# Fitting a minibinder to a DUF3016 protein

How do you hold on to a surface where greasy side chains, charges and bare backbone sit side by side? That is the problem posed by this site on a DUF3016 domain-containing protein from Inhella. It runs across strands, short helical stretches and loops, with valine, leucine and methionine close to arginine and aspartate.

Here is the target: MNRSIQFALAAALSAVALQGHAAADAKVRVQFAGDLANYADLGEYADDRDDNVAALRAVFEGLGARLPAGYSLDVSVVDVNLAGELEWVRSASRRLRVMRDVGWPMIEMRYTLKSGDRVLREGQERVSDMGYLMSRPMAADFQRLAYEERMLQGWLKGLLASR

And here is the starting binder: MKISFEELEEALKKEGIDPEEEVKLLLILTKKSGKIVAVVALFTIDGLKDLIKELGFDPDEFKNYDVKYEKNKKGNVAIEIKE

Co-folded model of the target and the binder:
């Protein structure tokens, strides 16, 4: 009995270690520092904030497709203000996220850009896109965190261009 | 184009967009100058008239607005209402 339990636990730990090892080798690694409830705007409820973090993680990880071969990017997010603001809409009997020109997205983060083991750039920035509504959205642009994704893609392009 | 809100609703129903069905919809409200006032992502057209009113556009004056809408192959819809 004890030996069966011991083997099952070892197998579970091996699976977790393999997943953790693969994630550590990704081109873009991101962590979210501190208490998410203290971020400027990640959503109203804990479940919403967790969902938005998962979506933001996917956006950051997707930046890897824009990195040159051999490059990697480590990010520690310290604050987020999602595009738009939650507004109470009486006719919907709920809050809706309304994008207005003064509600631009902002992400504050520490980052390290590397080529192999060589650090190319590192720093801390408040990345924002105050002009995020100057481009007219199209029906094809309906997707979660599209404004934040566009902002981060522009930031990375600028980061790579400034050597 | 200049249409009534009721004509917009009928056009959307012809596109297969119905208050009882989920749709991925962007509502875009624009000033006469072309400046975007608000963008809202919605999953239904239910209550759209009242929402437009709450966002500062009068649906009873809808024929005075320039309305554009499009639907892509994936069923996503964008509606722009311009003063």
């Amino acid at each position: 009995m004890n030996r069966s339990i011991q083997f099952a636990l070892a197998a579970a730990l091996s699976a977790v270690a393999l997943q953790g090892h693969a994630a550590a080798d990704a081109k873009v690694r991101v962590q979210f520092a501190g208490d998410l409830a203290n971020y400027a705007d990640l959503g109203e409820y804990a479940d919403d904030r967790d969902d938005n973090v998962a979506a933001l993680r996917a956006v950051f990880e997707g930046l890897g497709a824009r990195l040159p071969a051999g490059y990697s990017l480590d990010v520690s997010v310290v604050d987020v203000n999602l595009a738009g603001e939650l507004e109470w809409v009486r006719s919907a009997s709920r809050r809706l996220r309304v994008m207005r020109d003064v509600g631009w997205p902002m992400i504050e983060m520490r980052y390290t850009l590397k080529s192999g083991d060589r650090v190319l750039r590192e720093g801390q920035e408040r990345v924002s896109d105050m002009g995020y509504l100057m481009s007219r959205p199209m029906a094809a642009d309906f997707q979660r965190l599209a404004y934040e994704e566009r902002m981060l893609q522009g930031w990375l392009k600028g980061l790579l261009a400034s050597r | 184009m200049k249409i009534s809100f009721e004509e917009l609703e009928e056009a959307l129903k012809k596109e297969g967009i119905d208050p009882e069905e989920e749709v991925k919809l962007l509502l875009i409200l624009t000033k006469k100058s072309g400046k975007i006032v608000a963008v809202v992502a919605l999953f239904t057209i239910d209550g759209l008239k009242d929402l437009i009113k709450e966002l500062g556009f009068d649906p009873d004056e809808f024929k005075n607005y320039d309305v554009k809408y499009e639907k892509n192959k994936k069923g996503n819809v964008a509606i722009e209402i311009k003063e």

Every structure and binding verdict here comes from computation, not experiment.

Each mutant is built on the best design so far, which we call the baseline. Swaps are always in the 83-residue binder, and every residue numbered 88 or higher belongs to the target.

## 1. Glu54→Gln + Val77→Thr

Glu54→Gln + Val77→Thr versus the baseline, in predicted binding: a tie. Glu54, on the binder's second helix, hydrogen-bonds to target Ser91 and the backbone of Arg90 and Ser91. Gln keeps the Arg90 bond and trades Ser91 for the Trp88 backbone, so a neutral polar group apparently serves too. Position 77 makes no lasting contact either way.

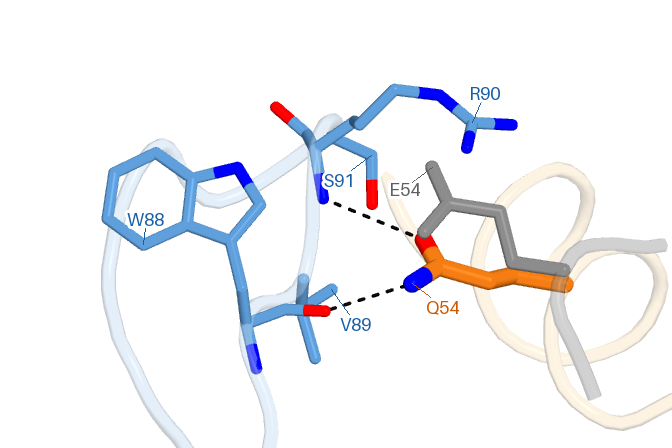
Glu54→Gln beside target Trp88, Val89, Arg90 and Ser91, with the old side chain gray, the new one orange and target residues blue. In every panel, a dashed line is a polar contact in that particular model; the description keeps to bonds found in a majority of the models.

## 2. Ile36→Phe + Ala38→Trp

Ile36→Phe + Ala38→Trp seems to diminish predicted affinity sharply. Both sit on the binder's second strand. Phe36 leaves target Leu133 for Arg136 and Pro137. Where Ala38 only grazed the target, Trp bonds to the Met99 backbone and Tyr147 and presses against Pro137. Despite the added contacts, two large rings may be more than this space comfortably holds.

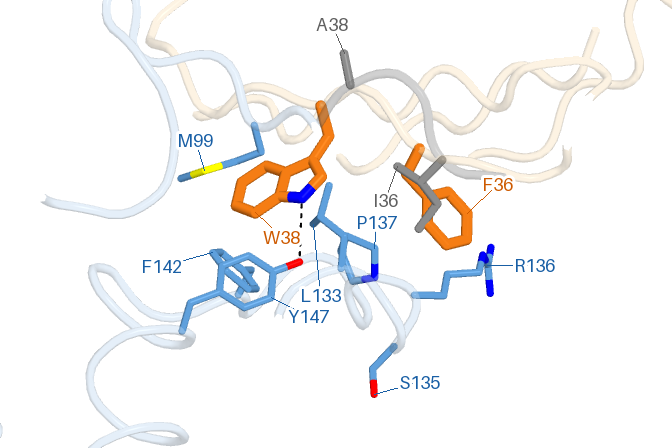
Ile36→Phe and Ala38→Trp near target Met99, Leu133, Arg136, Pro137 and Tyr147.

## 3. Ser33→Asp + Phe43→Tyr

Honestly, the Ser33→Asp + Phe43→Tyr mutant looks like an improvement in the model. Loop position 33 has no lasting contact before or after. Phe43, on the second strand, had none either, but Tyr settles against target Ala92 and Leu96, while binder Val37 and Val40 pick up Arg100 and Phe142. Tyrosine's polar tip may suit a partly exposed patch, though neither swap is tested alone. This pair becomes the baseline.

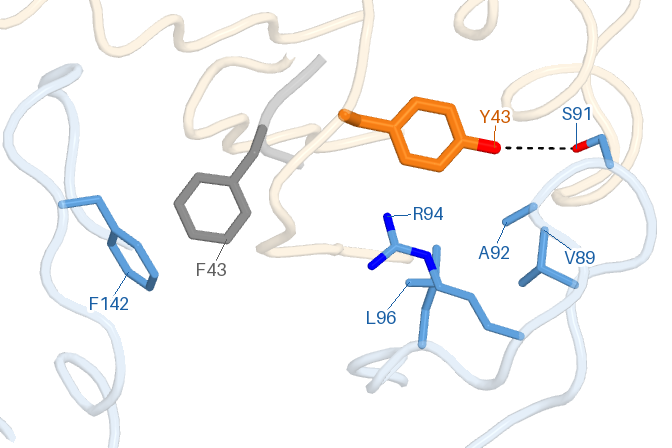
Phe43→Tyr near target Ala92, Arg94 and Leu96.

## 4. Ala38→Met + Glu54→Leu

Under Ala38→Met + Glu54→Leu, predicted binding is impaired. Met38 keeps alanine's hold on target Met99 and adds Pro137 and Tyr147. Leu54 still touches Val89, but a hydrocarbon side chain cannot make the hydrogen bonds to Arg90 and Ser91. That loss is the likelier cost.

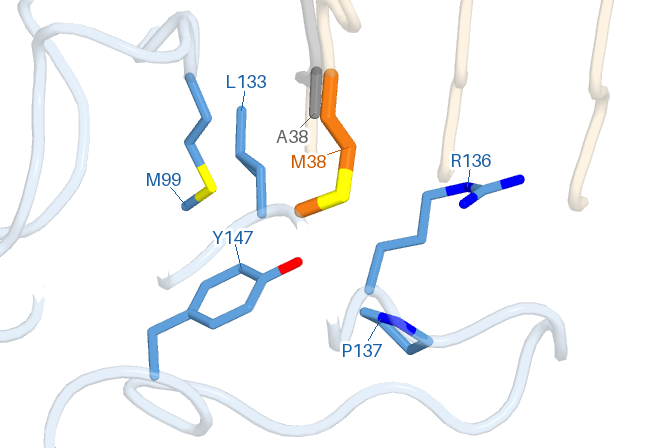
Ala38→Met among target Met99, Pro137 and Tyr147.

## 5. Ala38→Asp + Glu80→Ile

If Ala38→Asp + Glu80→Ile is tested, we expect it to come out level with the baseline. Asp38 stays on target Met99 and adds a salt bridge to Arg136 and a hydrogen bond to Tyr147, perhaps just repaying the cost of taking a charge out of water. Position 80, on the fourth strand, has no steady partner in either design.

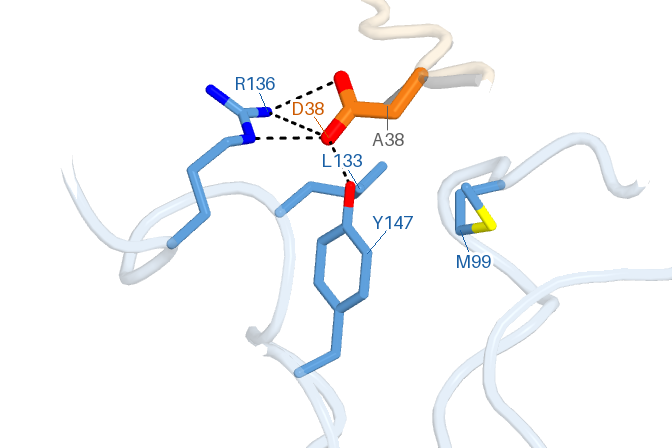
Ala38→Asp with target Met99, Leu133, Arg136 and Tyr147.

## 6. Val37→Met + Leu42→Lys

Val37→Met + Leu42→Lys against the baseline: a draw in computed binding. Met37 only brushes target Arg100, where valine rested. Position 42, further along the strand, bonds to Arg94 through its backbone, which lysine supplies as well as leucine.

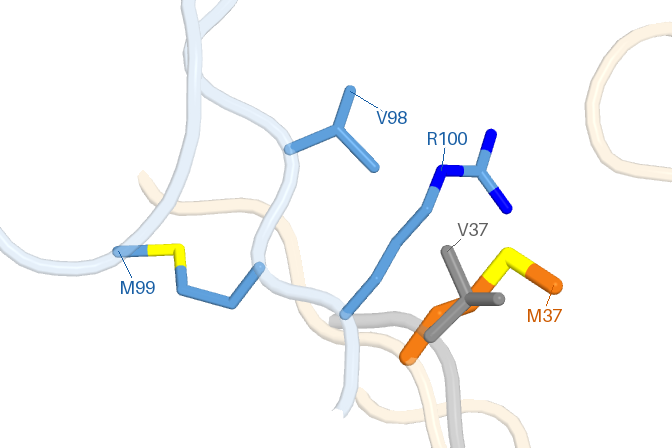
Val37→Met beside target Val98, Met99 and Arg100.

## 7. Ile36→Thr + Val40→Pro

Ile36→Thr + Val40→Pro seems to leave predicted affinity intact. Threonine, branched like isoleucine, still meets target Leu133. Pro40 keeps Met99 but gives up Phe142. Proline usually disrupts a strand, and the contacts don't explain why it is tolerated here.

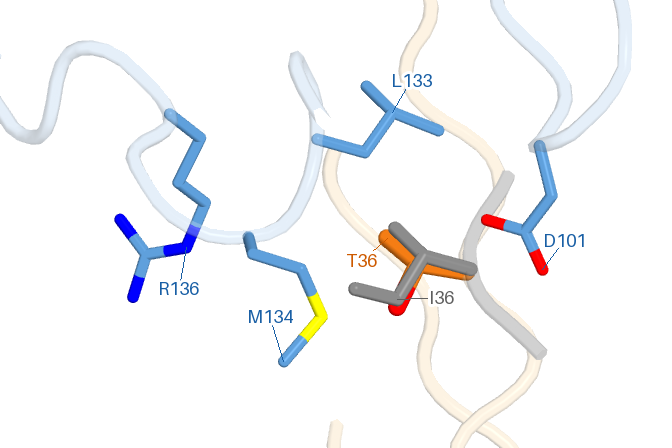
Ile36→Thr near target Asp101, Leu133 and Arg136.

## 8. Ala38→Ser + Glu70→Ala

Frankly, the Ala38→Ser + Glu70→Ala mutant looks like a wash in the model. Ser38 keeps the backbone bond to target Met99 and hydrogen-bonds to Tyr147. On the third strand, Ala70 loses glutamate's hold on Ala139 and Ala140. Either the changes cancel or neither matters much.

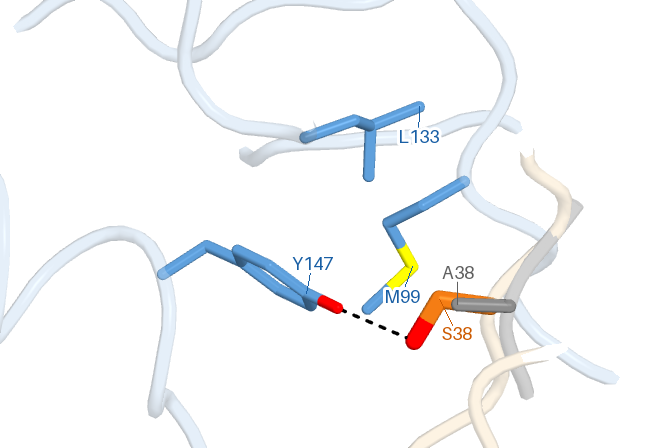
Ala38→Ser with target Met99, Leu133 and Tyr147.

## 9. Leu55→Ile + Asn72→Arg

With Leu55→Ile + Asn72→Arg, computed binding suffers. On the second helix, Leu55 rested against target Val98; isoleucine, branching closer to the backbone, loses that contact. On the third strand, Arg72 exchanges asparagine's hydrogen bond to the Ala140 backbone for a salt bridge with Asp141 and contact with Phe142. The new charge pair apparently cannot cover the losses.

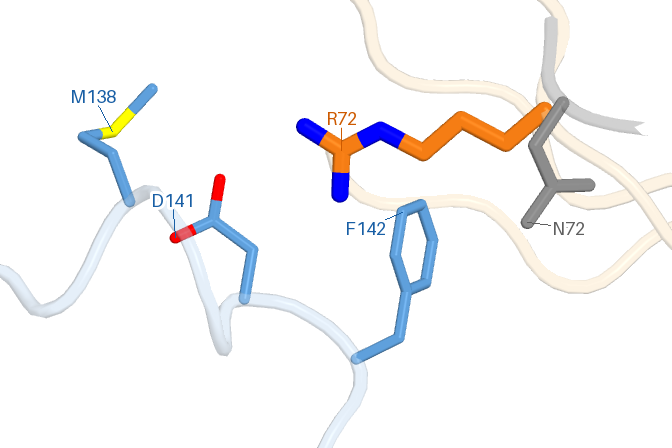
Asn72→Arg near target Met138, Asp141 and Phe142, with the old binder laid onto the new pose.

## 10. Ala41→Phe + Asn72→His

Put Ala41→Phe + Asn72→His to the test, and it is predicted to land far behind the baseline. Phe41 leans on target Leu96, which alanine hardly reached. His72 meets Ala139 and Phe142 but, like arginine, drops the Ala140 bond. Binder Val40 and Asp50 also lose their contacts, suggesting that the added bulk shifts the fit.

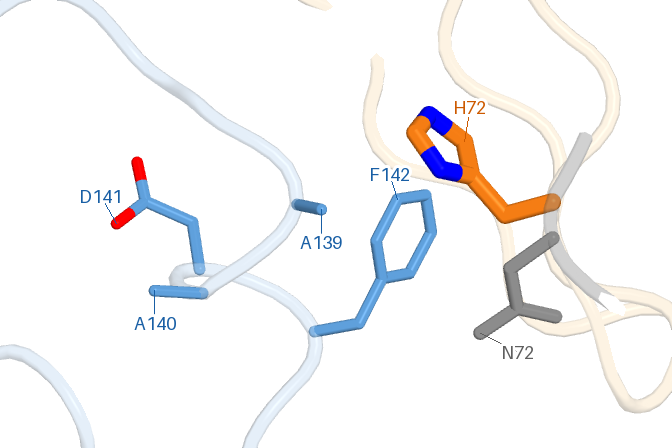
Asn72→His beside target Ala139, Ala140, Asp141 and Phe142.

## 11. Leu26→Phe + Val39→Phe

Leu26→Phe + Val39→Phe versus the baseline, in predicted binding: a large advantage to the baseline. On the first strand, Phe26 adds target Pro137 and Tyr147 to leucine's contact with Phe142. Phe39 keeps Leu96 but loses Val98, and its neighbours Val37 and Val40 lose Arg100 and Phe142. The rings plausibly push the binder's second strand out of place.

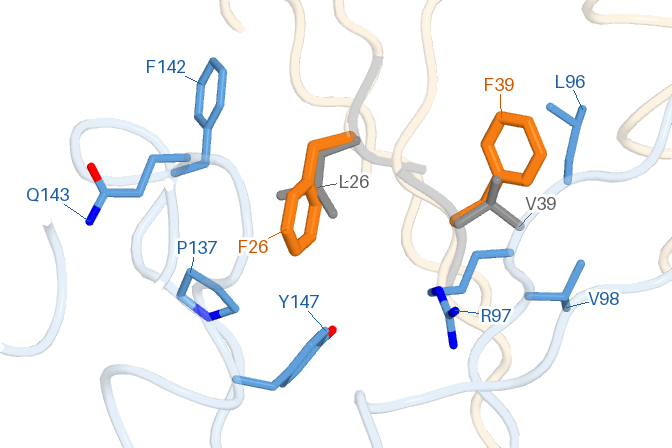
Leu26→Phe and Val39→Phe near target Leu96, Val98, Pro137, Phe142 and Tyr147, with the old binder laid onto the new pose.

## 12. Val39→Pro + Glu54→Asp

Val39→Pro + Glu54→Asp appears to leave modelled affinity where it was. Pro39 moves from target Leu96 and Val98 to Met99 and Phe142, and the Met99 backbone bond passes from binder residue 38 to 37, as if the strand has slipped. The shorter Asp54 loses Val89 and Arg90 but still hydrogen-bonds to Ser91, which may be enough.

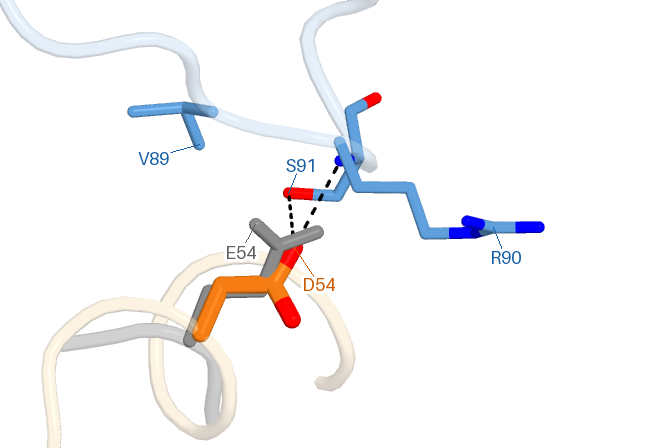
Glu54→Asp beside target Val89, Arg90 and Ser91.

## 13. Val37→Lys + Glu70→Met

The Val37→Lys + Glu70→Met mutant, honestly, looks like a step backward in the prediction. Lys37 keeps valine's contact with target Arg100 but brings positive charge up to positive charge. Met70 still touches Ala139 and Ala140, without glutamate's hydrogen bond. Since Ala70 also lacked that bond in a mutant that tied, repulsion is the stronger suspect.

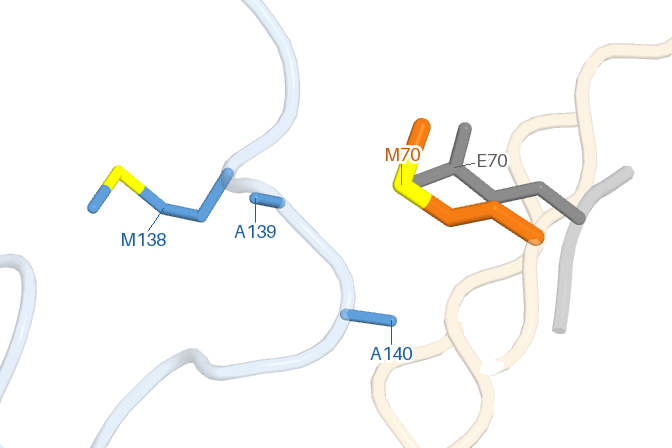
Glu70→Met along target Met138, Ala139 and Ala140.

## 14. Leu42→Gln + Glu80→Phe

Predicted binding under Leu42→Gln + Glu80→Phe is preserved. Gln42 keeps the backbone bond to target Arg94, again suggesting that this side chain matters little. Phe80, replacing a glutamate with no steady partner, only skims Arg136, Pro137 and Met138.

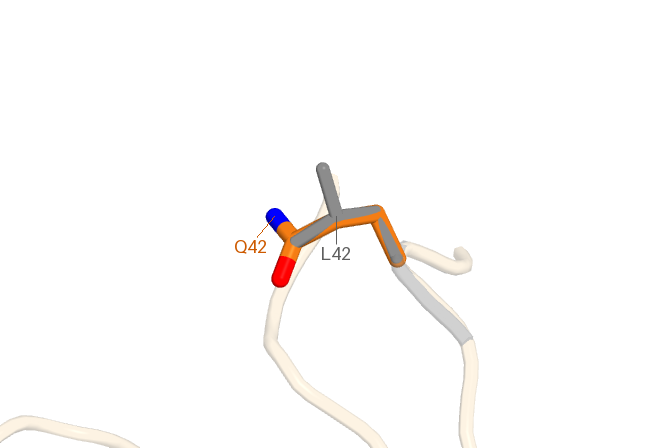
Leu42→Gln, with no target residue close enough to be drawn.

## 15. Leu26→Lys + Ala38→Leu

If Leu26→Lys + Ala38→Leu is tested, we expect it to finish ahead of the baseline. Lys26 keeps the contact with target Phe142 and adds hydrogen bonds to the backbone of Pro137 and Ala140: a greasy stem with a tip suited to loop carbonyls. Leu38 holds Met99 and reaches Leu133, another nonpolar partner. Binder Ile36 gains a backbone bond to Asp101, while Glu70 lets go of Ala139 and Ala140. We cannot divide the credit, and both swaps join the baseline.

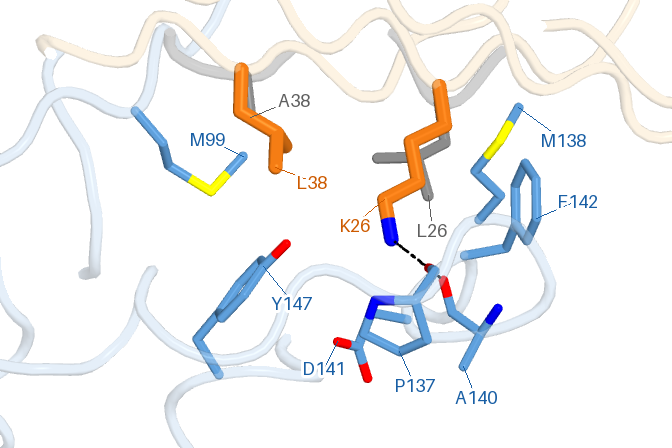
Leu26→Lys and Ala38→Leu near target Met99, Pro137, Ala140 and Phe142.

## 16. Asp50→Val + Lys68→Arg

Asp50→Val + Lys68→Arg against the baseline: the baseline has the advantage in computed binding. Position 50, on the second helix, still touches target Ser91, and position 68, on the third strand, still touches Met138. The losses lie elsewhere, as binder Ile36, Val37 and Tyr43 release Asp101, Arg100 and Arg94. The local contacts don't tell us why.

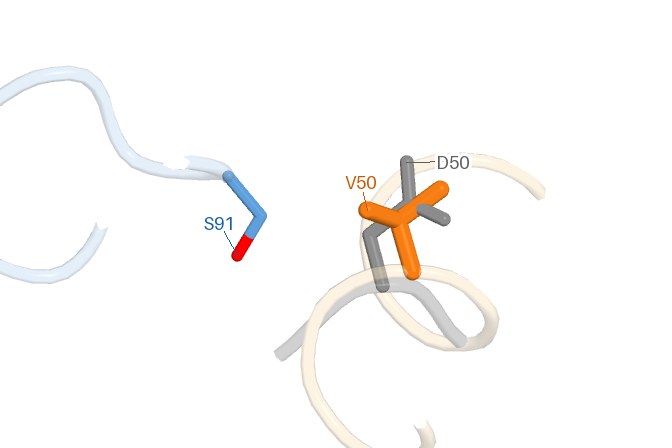
Asp50→Val beside target Ser91.

## 17. Leu51→Phe + Leu55→Ser

Leu51→Phe + Leu55→Ser seems to diminish predicted affinity greatly. Phe51, on the second helix, keeps leucine's contact with target Val89, but small, polar Ser55 abandons Val98. Binder Lys26 and Ile36 change their hydrogen bonding too. Both replacements of Leu55 lose Val98 and fare worse, which suggests that this nonpolar contact matters, although each comes with a second swap.

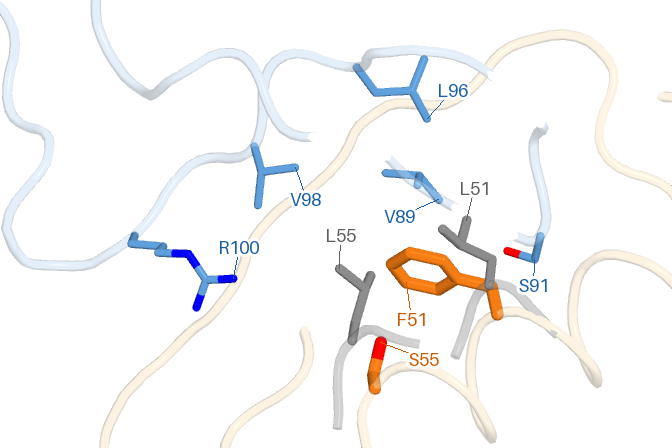
Leu51→Phe and Leu55→Ser near target Val89, Leu96 and Val98.

## What this target wants

The best design overall is mutant 15, carrying Leu26→Lys + Ser33→Asp + Ala38→Leu + Phe43→Tyr. Its modelled interface is confident, and its predicted binding is far better than that of the start.

Here is its sequence: MKISFEELEEALKKEGIDPEEEVKLKLILTKKDGKIVLVVALYTIDGLKDLIKELGFDPDEFKNYDVKYEKNKKGNVAIEIKE

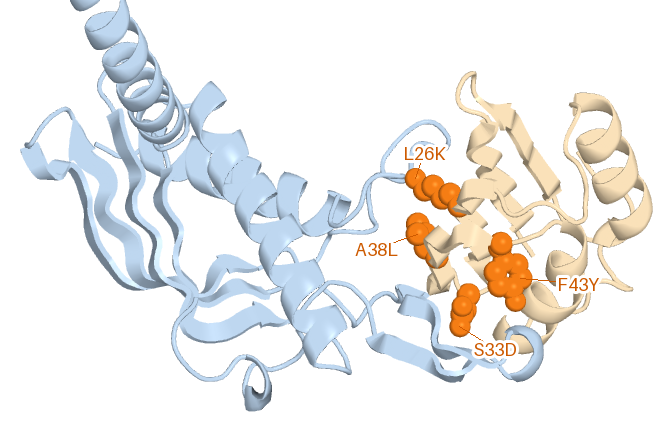
The final complex, with the target pale blue, the binder pale orange and the side chains that differ from the start as orange spheres.

The predictions favor a binder whose second strand lies along the target, with backbone bonds from positions 36, 38 and 42 to target Asp101, Met99 and Arg94. They favor small to medium side chains along that strand, leucine at 38 against Met99 and Leu133, and tyrosine at 43 over Ala92 and Leu96. Side chains at 42 and 80 appear fairly free to vary.

On the binder's helix, they favor a hydrogen-bonding side chain at 54 for the target's turn around Ser91, and leucine at 55 for Val98. Facing the loop that holds target Phe142, they favor lysine at 26, combining packing with hydrogen bonds to the backbone.

They disfavor positive charge at 37 beside target Arg100, a purely greasy residue at 54, and arginine or histidine in place of Asn72. Above all, be wary of new aromatic bulk at 26, 36, 38, 39, 41 and 51: every mutant that adds it is predicted to bind far worse. These lessons all come from paired swaps, so the share of any single residue remains an inference.